Side-chain changes at the interface of a nanobody and a macroglobulin domain-containing protein

The target, from a macroglobulin domain-containing protein of an Actinomycetota bacterium, had the sequence: MAKKKPILQYVIMCDDVAVYQDSNKVAILGVFEQIYVEKFPAVHPKLWLLSRFTDGQGNFNTQTKIFNPEGQSIFESDKVNFELAETEVSYNINGQLVGLPLDEEGTYWVETYLEEELVNRIPFQARLTPKQEPEQNETTYH

The starting binder, a 112-residue nanobody, had the sequence: EVQLVESGGGLVQAGGSLRLSCVASGITSLSKYVAWYRQPPGNERDWVATILNDKPIYADSVKGRFTVSRDNAKNTLYLQMNSLEPEDTATYYCWDTKRQIWGQGTLVTVSS

Predicted starting complex, target first:
């Protein structure tokens, strides 16, 4: 039995990704859970979707979909076939999404599929620009 | 193989009009989330117009001058461009968000 289903280590939405020329490091810029627009409907110019599968072995396919608040699909990536030769190998998906349609205010859902099965579901909000920016929670440790 | 092919570009004087077409082949229907983009010389691609659930929306720079429309029976997306300005000079692309595919582009040159 050589096949082992991988785990989805993360799904990240962000404004931009920077790759350092002299290393394999990646800077993830502007991680967000909310998009603000002046009016609906709107088009969001650009975002990045970053995903990583790890701890698996075998051949798999994956697909990402985005749904609006009414449950309509507004984005479906191509199905991507990938191989994990051994469990220490990871597969990274770094996709730029151009022109995401935001037809209404509300909760949108990013869904990740592995072998046609839903393995992750995360929300983001599309909202009208507020008069004052909402306060964000954070904790810094030393 | 799925392809999007733009046509209708050309040289036109300022104040003129052009109608662009984007035809899908290799599929039975065009996605409902399709858009027009343009790439001015030496610049990045900018969004121009989108039909979202049968509702057209436009970039501010083209609002009132451009009209996007779709004929589902012909698998064709249209962009009617009126009152063209030299700043509208660009290669125009259609974009199918759901399939993540670009067309090959059609060049529009607006002379003063």
């Amino acid at each position: 039995m050589a096949k082992k289903k991988p785990i989805l280590q993360y799904v990240i939405m962000c404004d931009d990704v920077a790759v350092y020329q002299d290393s394999n490091k990646v800077a993830i810029l502007g991680v967000f859970e909310q998009i603000y627009v002046e009016k609906f409907p709107a088009v969001h110019p650009k975002l990045w979707l970053l995903s990583r599968f790890t701890d698996g072995q075998g051949n798999f396919n994956t697909q990402t979909k985005i749904f609006n608040p009414e449950g309509q699909s507004i984005f479906e990536s191509d199905k991507v076939n990938f191989e994990l030769a051994e469990t220490e190998v990871s597969y990274n998906i770094n996709g730029q999404l151009v022109g995401l349609p935001l037809d209404e205010e509300g909760t949108y859902w990013v869904e990740t599929y592995l072998e046609e099965e839903l393995v992750n579901r995360i929300p983001f909000q599309a909202r009208l620009t507020p008069k004052q920016e909402p306060e964000q929670n954070e904790t810094t440790y030393h | 193989e799925v392809q999007l092919v733009e046509s209708g570009g050309g040289l036109v004087q300022a104040g003129g009009s052009l109608r662009l077409s984007c035809v899908a082949s290799g599929i039975t229907s065009l996605s409902k989330y399709v858009a027009w983009y343009r790439q001015p010389p030496g610049n990045e691609r900018d969004w121009v117009a989108t039909i979202l659930n049968d509702k057209p929306i436009y970039a501010d720079s083209v609002k009132g001058r451009f009209t996007v429309s779709r004929d589902n029976a012909k698998n064709t997306l249209y962009l009617q461009m009126n009152s063209l300005e030299p700043e509208d000079t660009a290669t125009y692309y259609c974009w199918d968000t759901k399939r993540q595919i670009w067309g090959q582009g059609t060049l529009v040159t607006v002379s003063s």

The site consisted of largely nonpolar strands and adjoining loops. With each chain numbered sequentially rather than by an antibody scheme, binder Tyr33 in CDR1 rested on target Ile74 and Pro101, while Leu52 and Ile57 in CDR2 met target Pro41. In CDR3, Trp95 hydrogen-bonded to the backbone of target Val98, Thr97 touched target Pro101, and Lys98 formed a salt bridge with target Glu76. All structures and outcomes here were computed rather than measured, and real binding may differ.

With Leu52Phe + Ile57Phe, the first step, the binder was predicted to bind far less tightly. Leu52 had lain against target Pro41 and Pro101, and Ile57 against target Pro41 and Ala42. The variant could not be placed reliably, perhaps because two rigid rings crowded this patch.

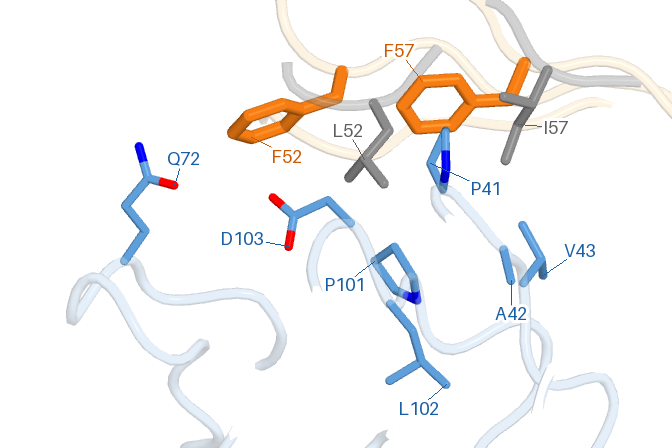
Leu52Phe + Ile57Phe near target Pro41, Ala42 and Pro101, with old side chains gray, new ones orange and target residues blue. These views use one predicted model apiece and draw its polar contacts as dashes; some don't hold up in repeat predictions, and the text doesn't count them.

After Tyr33Asn + Thr97Lys, the binder showed a large predicted loss in affinity and no well-defined binding mode. Both original residues had touched target Pro101, and Tyr33 also target Ile74. An amide and a charge were probably poor partners for these hydrocarbon side chains.

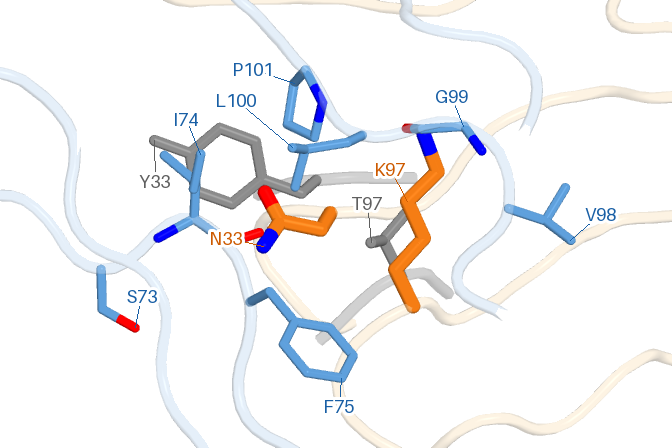
Tyr33Asn + Thr97Lys, overlaid on the parent's pose, near target Ile74 and Pro101.

Of the parent sequence and the Tyr33Val + Leu52Ile variant, neither was predicted to be the better binder. Val33 still met target Ile74 and Pro101, while Ile52 kept target Pro101 and exchanged Pro41 for Asp103. The binder shifted, gaining salt bridges to target Lys39 and Asp103 and a hydrogen bond to the Val98 backbone, but giving up some packing on Ala42, Phe75 and Val98. These effects may have cancelled, and the starting design remained the parent.

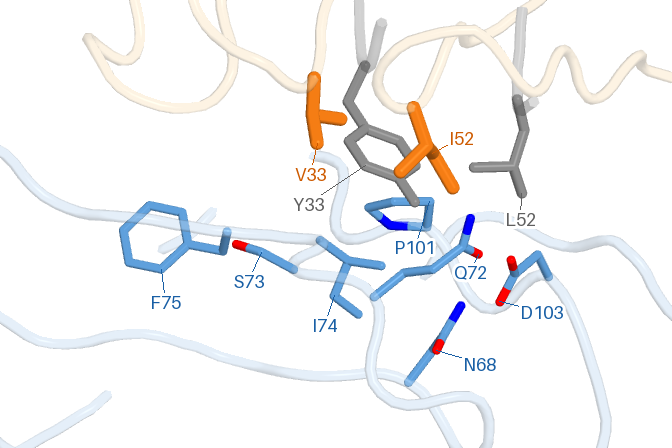
Tyr33Val + Leu52Ile near target Ile74, Pro101 and Asp103.

The Leu52Met + Asn53Lys + Lys98Phe changes greatly increased predicted affinity. The flexible Met52 kept leucine's contacts and added target Ala42, Val43 and Asp103. Where Asn53 had only grazed target Gln72 and Asp103, the longer Lys53 made a hydrogen bond and a salt bridge, respectively. Phe98 gave up the salt bridge to target Glu76 but lay along Ser73 through Glu76. Elsewhere, binder Thr50 met target Val43, and binder Gln100 reached target Leu97 and hydrogen-bonded to the Val98 backbone. No change could be credited alone, and all three entered the parent sequence.

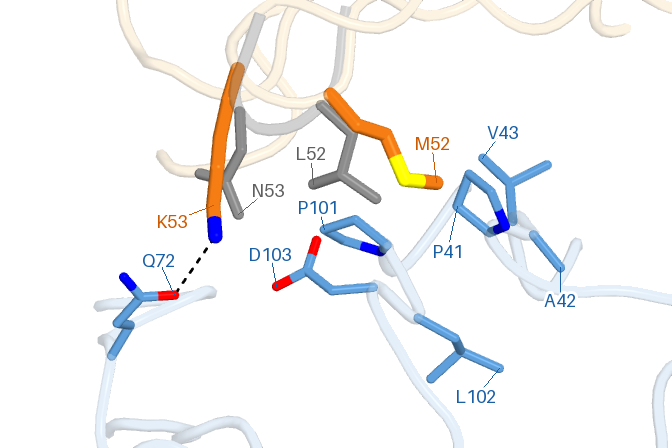
Leu52Met + Asn53Lys near target Pro41, Gln72, Pro101 and Asp103.

With Tyr33Asp + Met52Gln + Phe98Trp, modelled binding was far weaker than the new parent's, and no dependable complex emerged. Tyr33 had been hydrogen-bonded to target Asp103, which an aspartate might repel. Glutamine also brought polarity to Met52's largely nonpolar contacts, and tryptophan may not have fitted Phe98's place along the target.

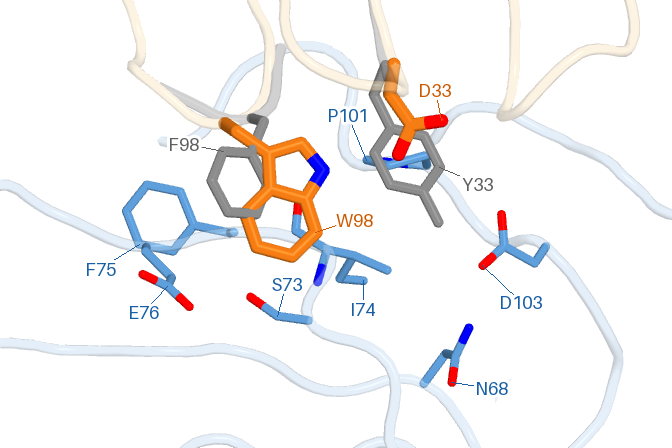
Tyr33Asp + Phe98Trp, overlaid on the parent's pose, near target Ile74, Glu76 and Asp103.

After Tyr33Arg + Ile57Leu, expected affinity fell far below the parent's, and the binder's position became uncertain. Arginine could in principle pair with target Asp103, but perhaps could not replace the ring on target Ile74 and Pro101. Leucine's different branching may also have disturbed the fit against target Pro41 and Ala42.

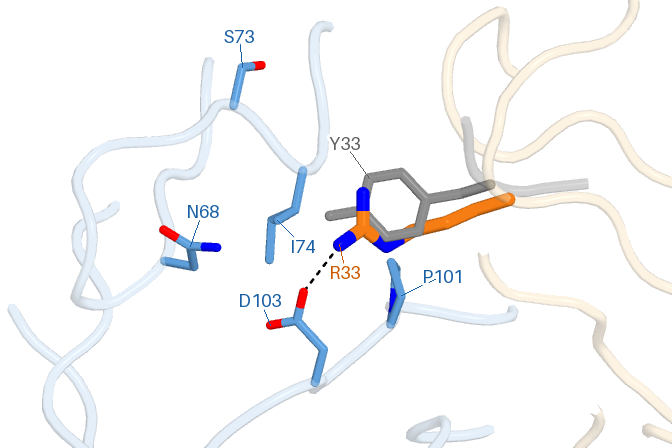
Tyr33Arg near target Ile74, Pro101 and Asp103.

Between the parent sequence and the Ile57Val + Thr97Lys + Phe98Trp variant, the better predicted binder was the parent, by far. The changes shortened a side chain touching target Pro41 and Ala42, put a charge beside target Pro101 and enlarged the ring beside target Phe75. Without a reliable complex, the cause remained unresolved.

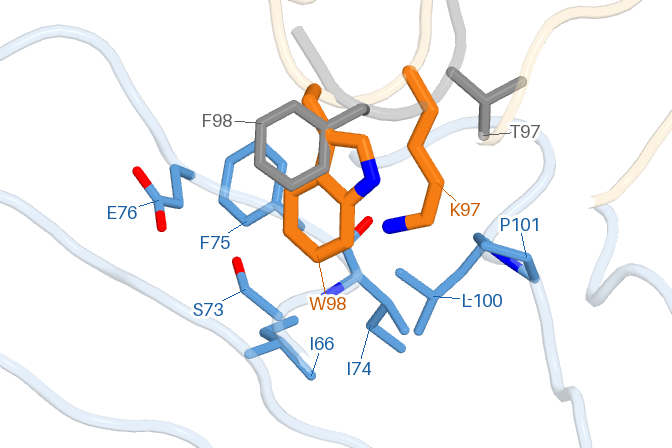
Thr97Lys + Phe98Trp, overlaid on the parent's pose, near target Phe75, Glu76 and Pro101.

The Ile57Val + Thr97Tyr + Gln100Met changes sharply decreased computed affinity and left no credible binding mode. Besides the shorter side chain at target Pro41, tyrosine may have been too bulky beside target Pro101. Methionine also lacked the amide with which Gln100 could bond to the backbone of target Val98.

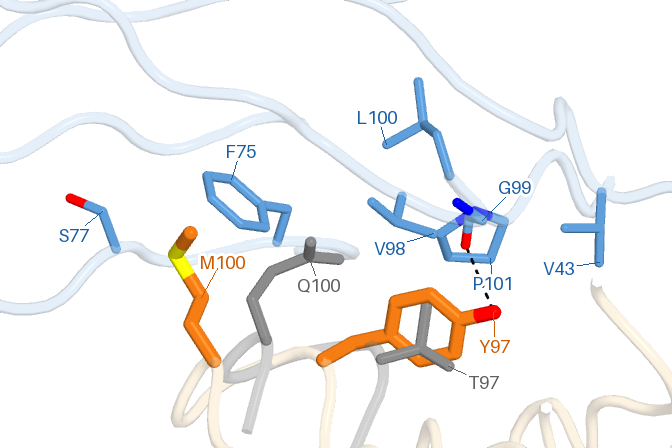
Thr97Tyr + Gln100Met near target Phe75, Val98 and Pro101.

With Lys53Tyr + Gln100Tyr, the binder was expected to bind far less tightly, and it could not be placed with confidence. Lys53 had engaged target Gln72 and Asp103, and Gln100 the backbone of target Val98. Stiff, uncharged rings probably could not reproduce these polar links.

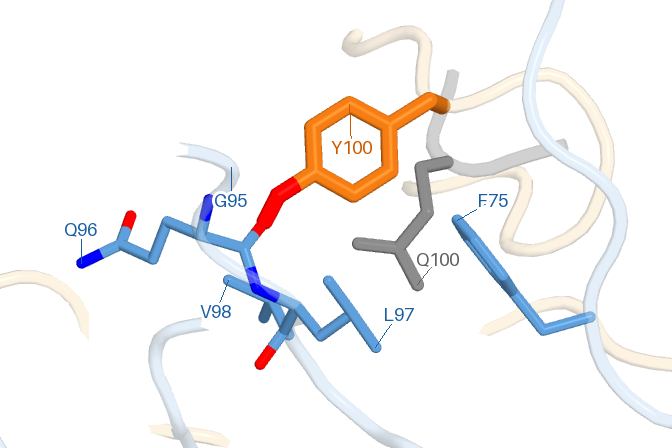
Gln100Tyr near target Phe75, Leu97 and Val98.

After Thr97Val + Phe98Lys, the binder showed a predicted loss in affinity. Val97 touched target Pro101 as threonine had. Lys98 still lay along target Ser73 through Glu76, adding a salt bridge and a backbone hydrogen bond with Glu76. The contacts did not explain the loss, although a ring may cover this stretch better than a flexible chain.

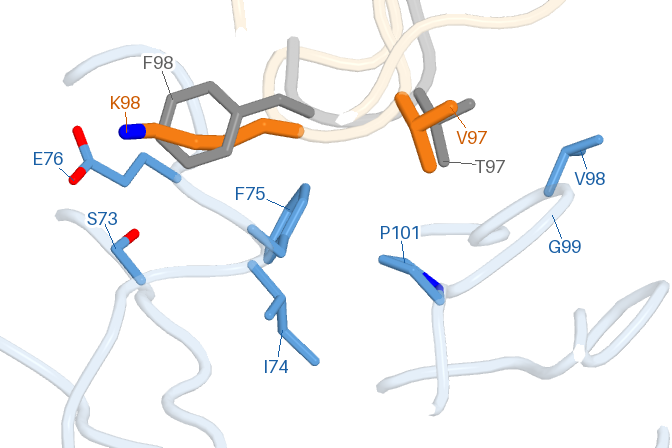
Thr97Val + Phe98Lys near target Phe75, Glu76 and Pro101.

Of the parent sequence and the Thr97Asn + Gln100Leu variant, the parent was predicted to bind much better, and the variant had no settled placement. Asparagine may have suited target Pro101 less well than threonine, while leucine's side chain could not hydrogen-bond to target Val98.

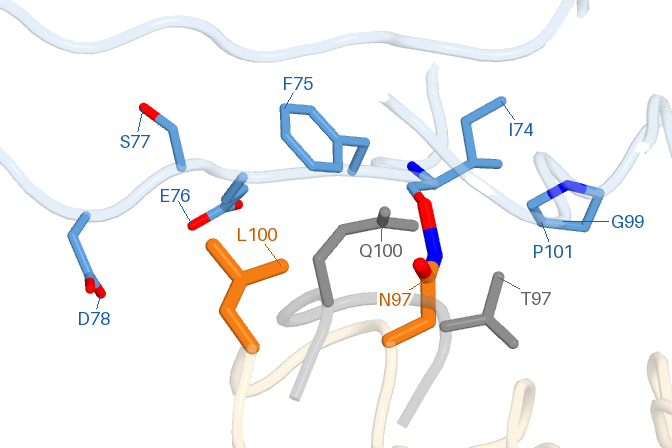
Thr97Asn + Gln100Leu near target Phe75, Gly99 and Pro101.

The Thr50Ile + Phe98Leu changes greatly decreased modelled affinity. Ile50 still touched target Val43, and Leu98 still spanned target Ser73 through Glu76, adding a backbone hydrogen bond. Binder Ile57 lost target Ala42, whereas binder Lys53 and Trp102 gained target Glu70 and Val98, respectively. These contacts offered little explanation for so large a loss.

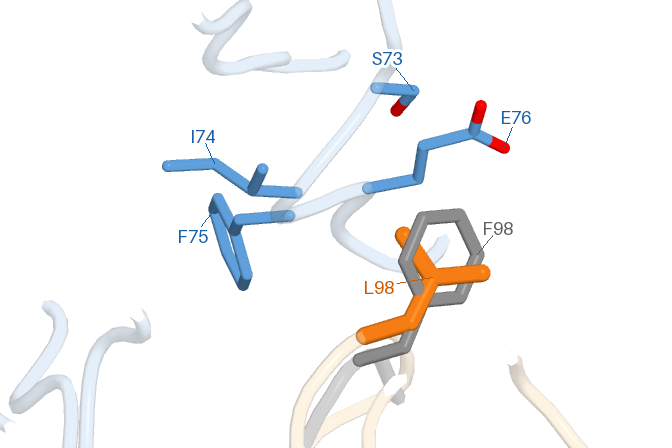
Phe98Leu near target Ser73, Ile74, Phe75 and Glu76.

With Lys32Asn + Thr97Ser, the binder was predicted to bind more tightly. Position 32 in CDR1 made no lasting target contact before or after. Whereas Thr97 had rested on target Pro101, Ser97 only brushed it and target Ile74, Phe75 and Gly99, and binder Met52 lost target Val43. The contacts did not account for the gain, though the smaller serine may have let CDR3 settle more easily. Both changes entered the parent sequence.

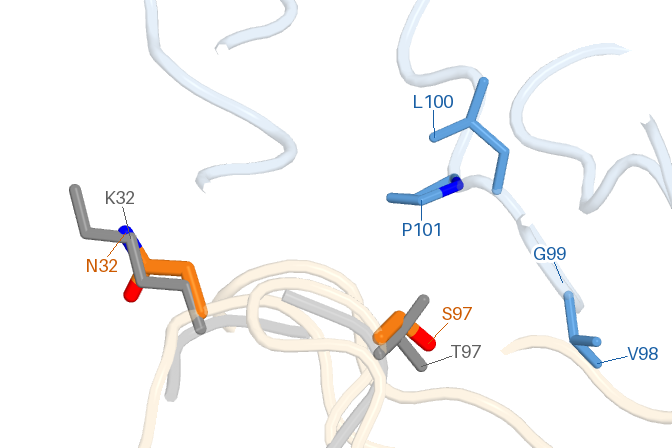
Lys32Asn + Thr97Ser, shown with target Val98, Gly99 and Pro101.

After Met52Trp + Ile57Phe + Ser97Lys, computed affinity dropped far below the updated parent's, with no trustworthy complex. Met52 and Ile57 had shared target Pro41 and Ala42, and Ser97 had sat close to target Pro101. Enlarging all three plausibly overfilled the interface.

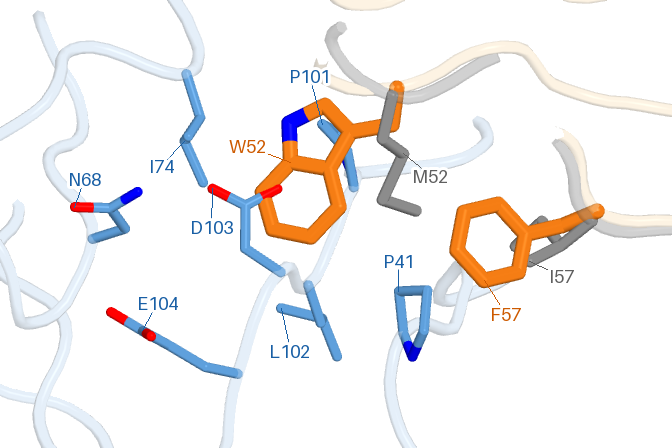
Met52Trp + Ile57Phe, overlaid on the parent's pose, near target Pro41, Pro101 and Asp103.

Between the parent sequence and the Lys53Tyr + Ser97Arg + Phe98Met variant, the prediction strongly favored the parent and left the variant's position unclear. The changes removed the lysine bonded to target Gln72 and the ring along target Ser73 through Glu76, while arginine may have been too large beside target Pro101.

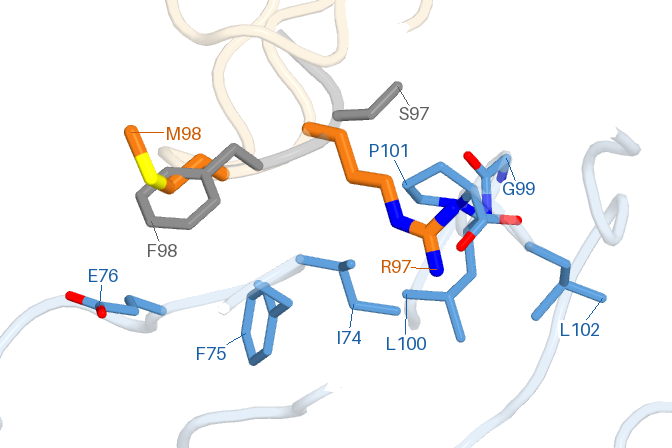
Ser97Arg + Phe98Met, overlaid on the parent's pose, near target Phe75, Glu76 and Pro101.

The best design overall carried Lys32Asn + Leu52Met + Asn53Lys + Thr97Ser + Lys98Phe. Its interface was modelled with confidence, and it was predicted to bind far better than the starting design.

Its sequence was: EVQLVESGGGLVQAGGSLRLSCVASGITSLSNYVAWYRQPPGNERDWVATIMKDKPIYADSVKGRFTVSRDNAKNTLYLQMNSLEPEDTATYYCWDSFRQIWGQGTLVTVSS

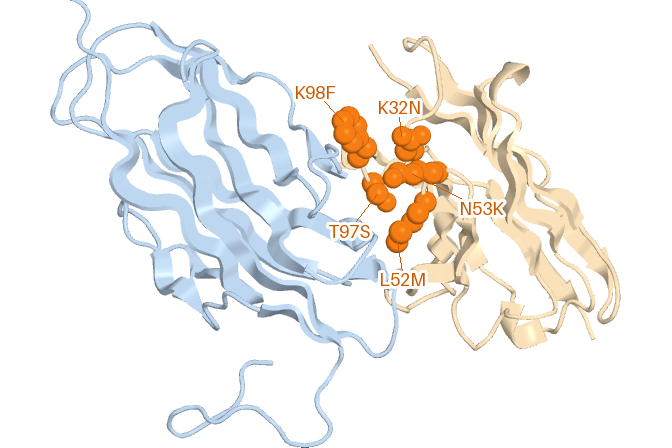
The final complex, with the target pale blue, the binder pale orange and side chains that differ from the start as orange spheres.

Taken together, the predictions favored nonpolar packing supported by hydrogen bonds. The binder's aromatic residues supplied much of it: Tyr33 on target Ile74 and Pro101 with a bond to Asp103, Phe98 along target Ser73 through Glu76, Trp47 on target Val43, and Tyr37, Trp95 and Trp102 around target Val98. Nonaromatic, hydrophobic Met52 and Ile57 suited target Pro41 and Ala42. Hydrogen-bond donors were favored at Lys53, for target Gln72, and at Gln100, which joined Trp95 in bonding to the backbone of target Val98. Binder position 97 fared best when small.

The predictions disfavored binders with aromatic rings at 52, 53 or 57, anything larger than threonine at 97, charged or small polar residues at 33, or replacements for Ile57, Phe98 or Gln100. Because every step combined changes, each of these preferences remained an inference.